The target is FmdE, a protein of the molybdenum formylmethanofuran dehydrogenase operon from the Terrabacteria group; the sequence here may be a single domain of it. Its binding site is mostly loops. One stretch runs from V87 to R93, with Y44 and D46 nearby, and another runs from L131 to L138.

Target sequence: MRTFEEDLQAAVAYHGHLCSGMILGVRMARLGLRELGIDEPRNYRDLIVYVEMDRCATDAVGVVTGCTPGRRRLKIIDYGKMAATFVDLASGRAVRVAARGAHFPPEGADLQAFWQELPDTEIFKCQPVQLDIPAEDLPGKPLHTVTCTRCGERVHDRRELVVDGEVLCRACARGAYYNVR

Starting binder, a 124-residue nanobody: DVQLVESGGGLVHPGGSLRLSCAASGRTFSKYAMGWFRQAPGKDREFVAAIARKGDITYYADSVQGRFTISRDNDKNSVYLQMNSLKPEDTAVYYCAASRVSVNLDKEDRYDYWGRGTQVTVSS

Co-folded model of the target and the binder:
Amino acid sequence: MRTFEEDLQAAVAYHGHLCSGMILGVRMARLGLRELGIDEPRNYRDLIVYVEMDRCATDAVGVVTGCTPGRRRLKIIDYGKMAATFVDLASGRAVRVAARGAHFPPEGADLQAFWQELPDTEIFKCQPVQLDIPAEDLPGKPLHTVTCTRCGERVHDRRELVVDGEVLCRACARGAYYNVR
Amino acid sequence: DVQLVESGGGLVHPGGSLRLSCAASGRTFSKYAMGWFRQAPGKDREFVAAIARKGDITYYADSVQGRFTISRDNDKNSVYLQMNSLKPEDTAVYYCAASRVSVNLDKEDRYDYWGRGTQVTVSS
């Protein structure tokens, strides 16, 4: 495992700036990896991470773990929370690490100095958890692909719905986030 | 690929014991989590026990907890099910199964490879 400083430097270089979210994201990821006993995360294909926000900490978790969305190893379940769940597919163990929200740096504080004074147990709680992970959500090639009967677009990984016997993408079945003009 | 062959089934009186073995072919056995399932006549196949790929973590159906013990020996490419205090309702064909991942091992669709099964009959 890289040092905290090496991980933070890599995360900041990727993300573009330093903030409490980057520091917390790096510490959260390092804590989750330590709890699972994963010393070389970037070479560990059995690691999946769920991140509960799409902010700075998400980038930090991705850089520290080497998990990316496109490899289907970093997943965003956006509850807006500073939390992540680390899953070892080899052992079946999973640990959720969540910020307690008990500490706030004063405005203008040296962020690294502020957070460095606090041990992980003051910042985070660790929860052993169990996840229900569908086969189509695991890393790898799509296991299932269909065509939406209404728009003709391909749908992967069982993301389709069957409505009155008709196979539809979610946009056709439930409405899209966009309107075609 | 892995091929799985169960053995050790048979007829036993209530309260008796049996030890099932499952031999895996190939040198990739350590890359699999292993499970035991059973199917009684006229019933759906149900989960019995599983052991993770790594860490010796085990799972049991409520109906067998405390009576059955799953174990594995990676050097012998084998998984075992020690069945004690057997009851007539344990009568079934027992299947060994293998999964590449150790999550949700109580779910039948997690397992990619299955043995042909071995009959266990518990009767007076």

Numbering is sequential along each chain, rather than by an antibody scheme. All structures and outcomes here are computed, with a predicted interface deciding each verdict in place of an assay.

At the start, the binder's CDR2 lies against target A90, S91 and R93. Its CDR3 meets target L89 to G92 and reaches across to L131, D132 and I133. Each step edits the best design so far and is compared with it.

The first step combines A52->I and I57->R in CDR2, and the result is expected to be a much weaker binder. Both original residues rest against target S91, and I57 also touches target R93. The variant has no reliable pose. Isoleucine may crowd S91, or arginine may repel R93, but the pair cannot be separated.

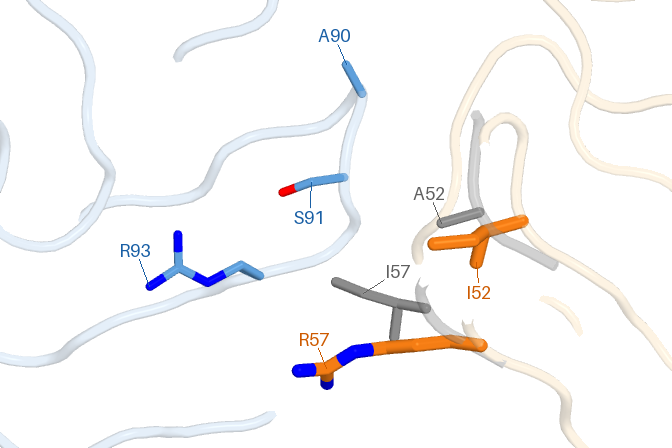
Binder edits A52->I and I57->R near target A90, S91 and R93, with old side chains gray, new ones orange and target residues blue. Each close-up shows one of several predicted models, with close polar atoms joined by dashes; only those that persist from model to model count as bonds in the text.

R53->F, also in CDR2, is expected to give a stronger binder. Phenylalanine gives up arginine's salt bridge to target D46 but keeps the packing and backbone hydrogen bond with target A90. Meanwhile, binder K54 gains a hydrogen bond to target Y44 and a salt bridge to target D88, and binder S102 settles against A90. These gains plausibly outweigh the lost bridge. F53 is carried forward.

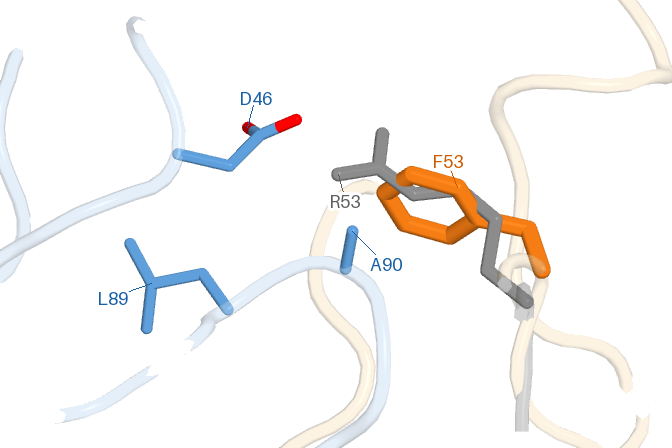
Binder edit R53->F near target D46, L89 and A90.

With N104->E in CDR3, a much weaker binder is expected. Asparagine hydrogen bonds to the backbone of target L131 and I133 and lies against target D132. Glutamate is longer, cannot donate those bonds and brings negative charge toward D132, any of which might explain why no dependable pose emerges.

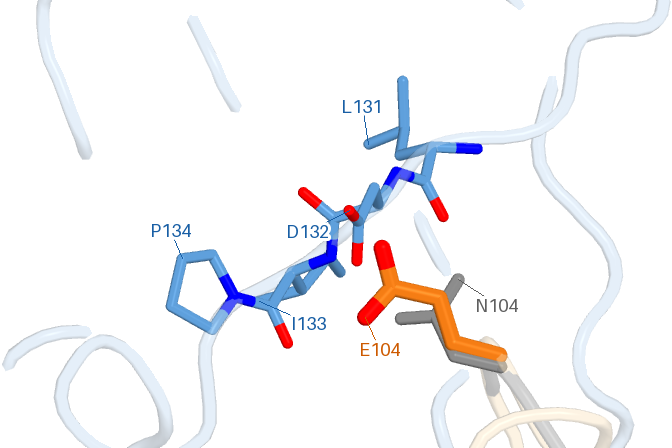
Binder edit N104->E, overlaid on the earlier pose, near target L131 to P134.

The next step pairs F53->R with N104->R, and is expected to make a far weaker binder. Its placement is uncertain. Since the starting design docks with R53, the edit at 104 is the likely cause. Opposite charges both fare badly there, which suggests that asparagine's short reach and fit to the target backbone are what matter.

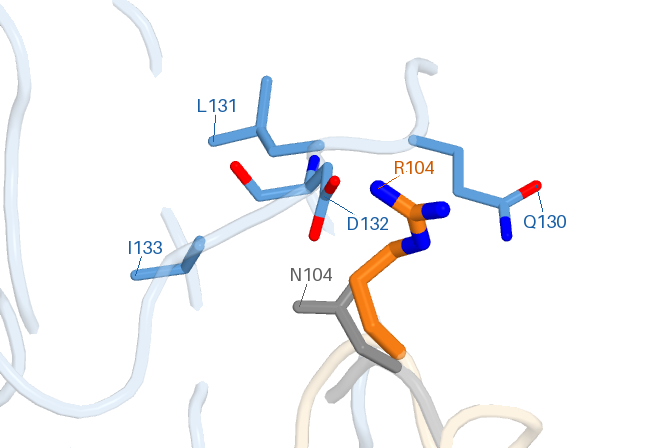
Binder edit N104->R, overlaid on the earlier pose, near target Q130 to I133.

K54->S is expected to yield a much weaker binder. Serine keeps the backbone bond to target A90 and still touches S91, but loses lysine's packing on A90 and its links to target Y44 and D88. A long, positive side chain seems necessary to reach that pair.

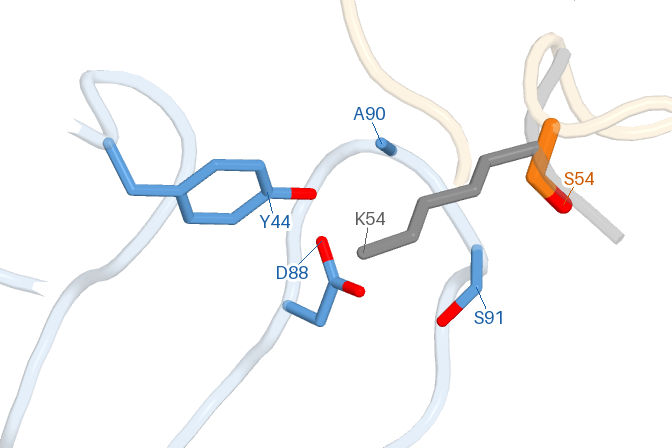
Binder edit K54->S near target Y44, D88, A90 and S91.

Together, I57->Y and R110->G produce what is expected to be a much weaker binder. Tyrosine covers target S91 and R93 as isoleucine does, while glycine drops the CDR3 arginine's hydrogen bond to the backbone of target I133. Binder N104 and K107 gain some packing, but F53 loses its bond to target A90, N104 its bond to L131, and V103 its contact with G92. The disturbance spans both loops and cannot be assigned to either edit.

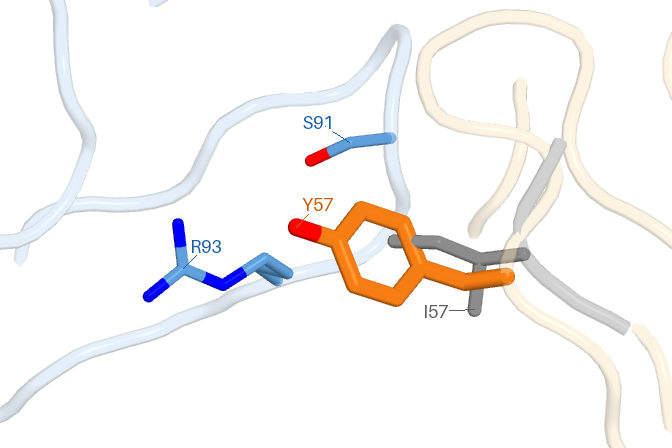
Binder edit I57->Y near target S91 and R93.

A far weaker binder is also expected from V103->N with R110->I. Valine offers a nonpolar surface to target L89 and G92, which asparagine may suit poorly, and isoleucine's side chain cannot make arginine's bond to target I133. The model cannot place this variant with confidence, and either edit could be responsible.

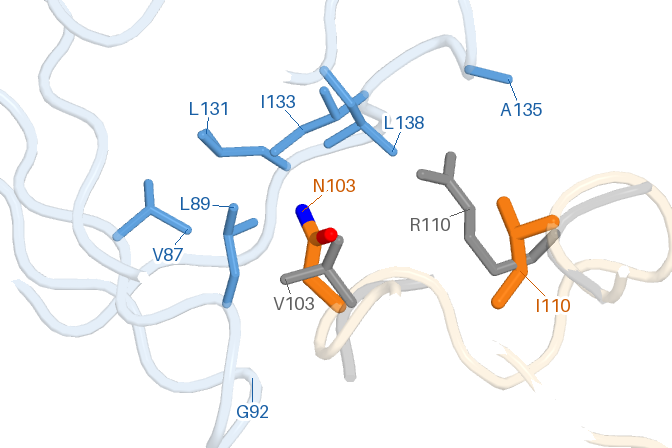
Binder edits V103->N and R110->I, overlaid on the earlier pose, near target L89, G92 and I133.

G55->D in CDR2 is expected to make a stronger binder. Glycine has no lasting contact with the target, and aspartate only grazes target S91, so the contacts explain little. An effect on the shape of the loop is possible. D55 joins the best design so far.

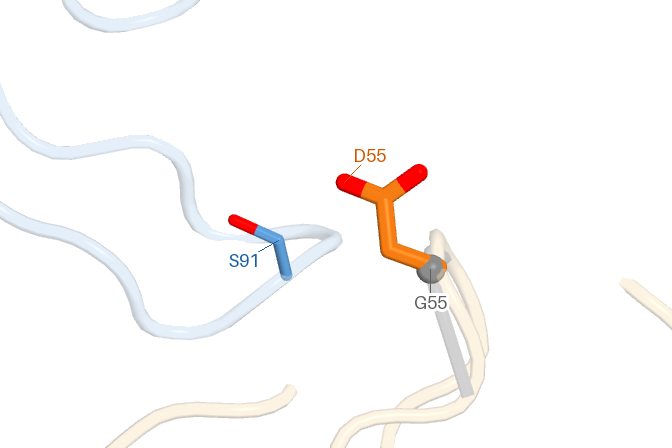
Binder edit G55->D near target S91.

The design with Y59->Q in CDR2 and D109->S in CDR3 is expected to be a stronger binder. Tyrosine only brushes target S91 and G92, and glutamine makes no persistent contact. Neither residue at 109 engages the target. The contacts reveal neither the reason nor which edit helps, and both are kept.

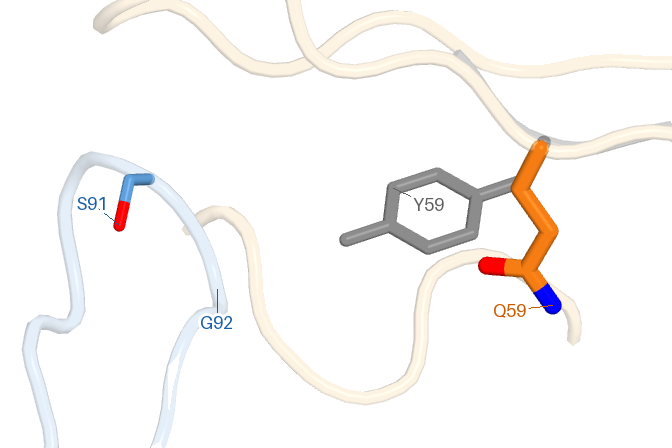
Binder edit Y59->Q near target S91 and G92.

After D55->A, a weaker binder is expected. The faint contact with target S91 disappears. Aspartate ranks above both glycine and alanine, so its polarity or charge may matter more than simply having a side chain.

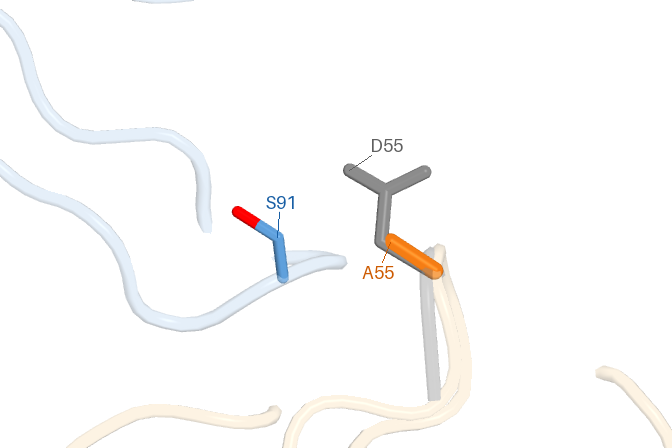
Binder edit D55->A near target S91.

S102->H in CDR3 is expected to give a much weaker binder. Serine sits snugly against target A90 and S91, bonding to the backbone of L89 through its own backbone and to that of A90 through its hydroxyl. With histidine there is no reliable pose, probably because the ring cannot fit this space.

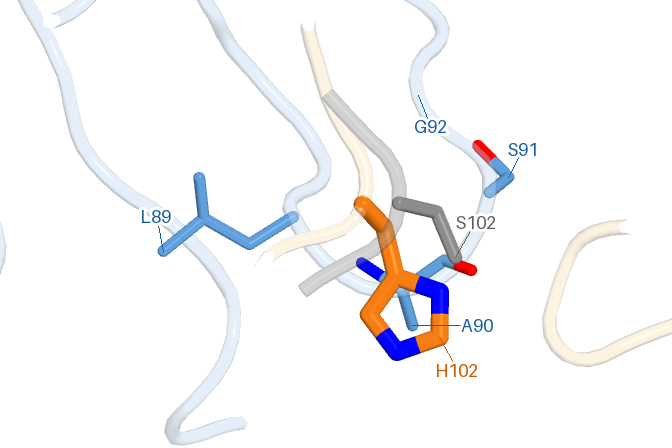
Binder edit S102->H, overlaid on the earlier pose, near target L89 to G92.

For R110->Y, the expectation is a far weaker binder. Yet tyrosine preserves a hydrogen bond to the backbone of target I133 and adds packing against that residue, so the contacts do not account for the drop. Arginine's charge or flexibility may contribute something a ring cannot.

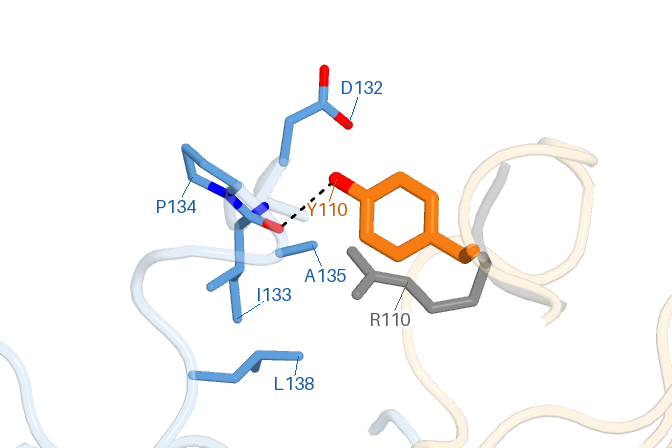
Binder edit R110->Y near target D132 to A135 and L138.

S102->E is expected to leave a much weaker binder, and its pose is unresolved. Glutamate is longer than serine and lacks the hydroxyl that bonds to target A90. As with histidine, crowding is a likely reason, perhaps worsened by charge.

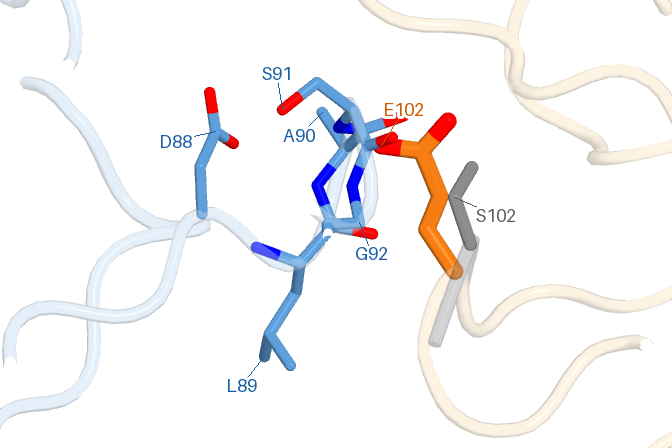
Binder edit S102->E, overlaid on the earlier pose, near target D88 to G92.

A weaker binder is expected with F53->H. Histidine still leans on target A90, but the backbone hydrogen bond to it is gone. The larger, less polar phenylalanine ring may seat CDR2 better.

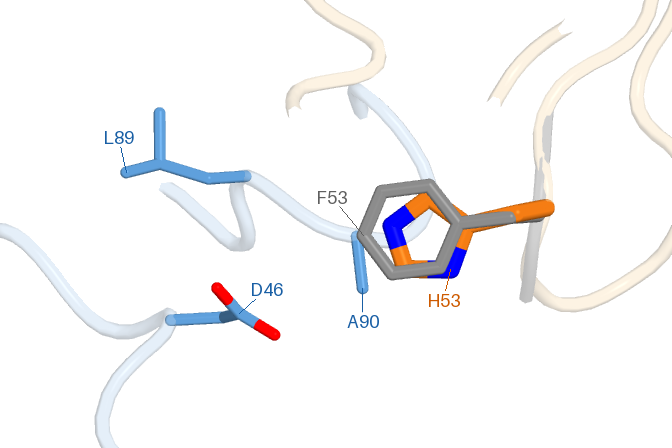
Binder edit F53->H near target D46, L89 and A90.

The V103->Q variant is expected to be a weaker binder. Glutamine stays against target G92, adds a hydrogen bond to its backbone and reaches target V87, but leaves L89. The new bond apparently does not repay the loss of valine's hydrophobic contact with that leucine.

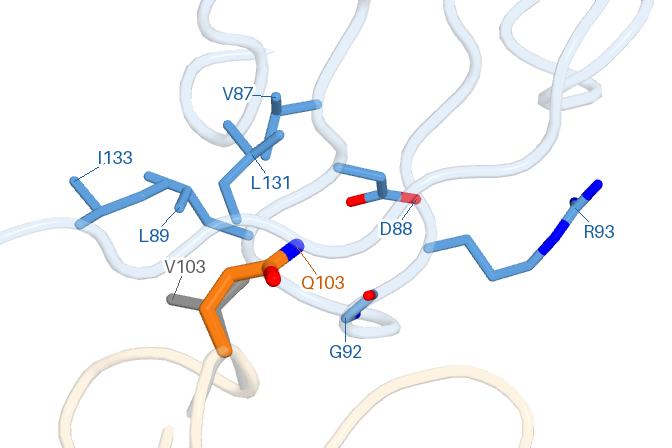
Binder edit V103->Q near target V87, L89 and G92.

Combining F53->I and I57->N is expected to give a weaker binder. Isoleucine at 53 retains both kinds of contact with target A90. Asparagine at 57 trades packing on target S91 and R93 for a hydrogen bond to the S91 backbone. That trade may be costly, though losing the ring at 53 could matter too.

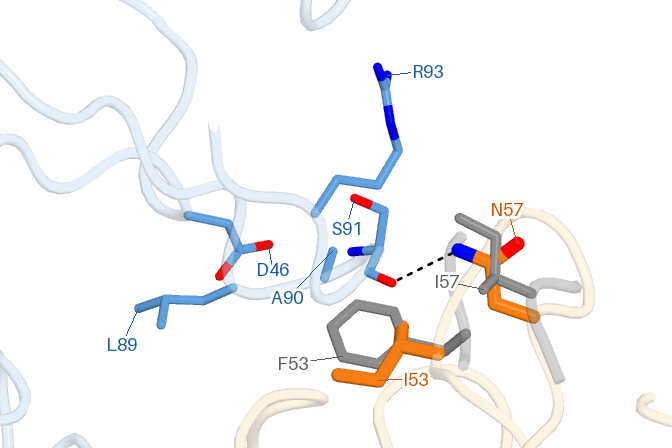
Binder edits F53->I and I57->N near target D46, A90, S91 and R93.

With S102->I, the design is expected to be a much weaker binder, and no credible pose is found. Isoleucine is branched and has no hydroxyl for target A90. Aromatic, acidic and aliphatic replacements all fare alike, pointing to a need for serine's small size, its hydrogen bond, or both.

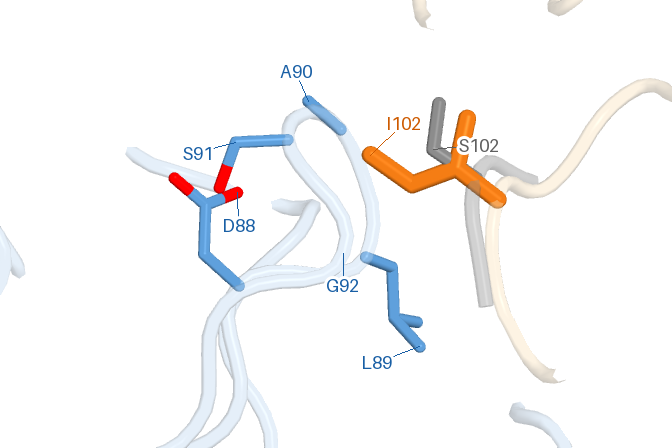
Binder edit S102->I, overlaid on the earlier pose, near target D88 to G92.

K54->A with S102->F is expected to make a far weaker binder. Alanine cannot reach target Y44 or D88, and phenylalanine puts a ring where serine nestles against target A90 and S91. The pose is uncertain. Both positions are sensitive on their own, so either edit might suffice.

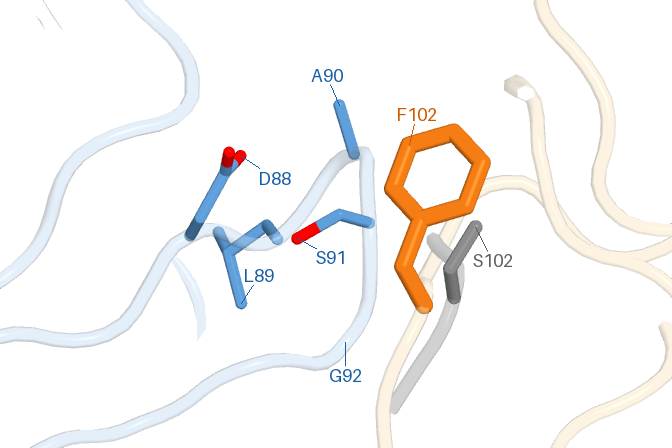
Binder edit S102->F, overlaid on the earlier pose, near target D88 to G92.

The best design overall carries R53->F, G55->D, Y59->Q and D109->S. It is expected to be a much stronger binder than the starting nanobody, and its interface is predicted with confidence.

Final sequence: DVQLVESGGGLVHPGGSLRLSCAASGRTFSKYAMGWFRQAPGKDREFVAAIAFKDDITQYADSVQGRFTISRDNDKNSVYLQMNSLKPEDTAVYYCAASRVSVNLDKESRYDYWGRGTQVTVSS

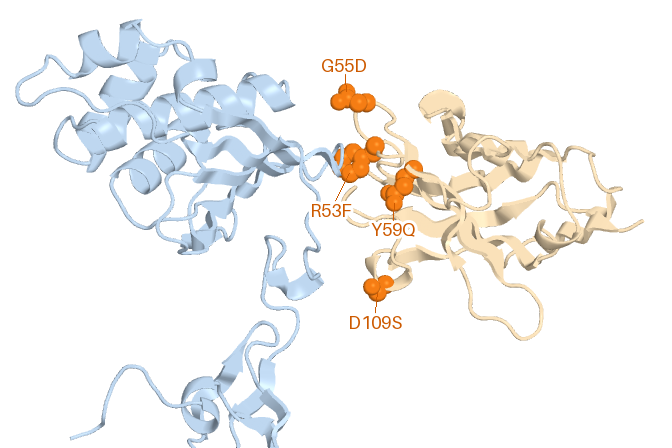
The final complex, with the target pale blue, the binder pale orange and side chains that differ from the start as orange spheres.

The predictions favor a binder that holds the target's L89 to G92 loop with both CDR2 and CDR3, relying heavily on hydrogen bonds to the target backbone. In CDR2, they favor phenylalanine at 53 against target A90 and a long, positive lysine at 54 for target Y44 and D88. A52 and I57 rest on S91 and are reasonable to keep, though they are tested only in paired edits. At the rim, aspartate at 55 and the Q59 and S109 pair are favored for unclear reasons.

In CDR3, the predictions favor a small serine at 102 and a hydrophobic valine at 103, which joins V101 against target L89. Asparagine at 104 and arginine at 110 secure the second stretch, through the backbone of target L131 and I133. They argue against bulk at 102, long charged residues at 104, shortening 54, polar replacements at 103 and tyrosine at 110. An added contact does not ensure stronger predicted binding here, especially when it displaces one that already fits.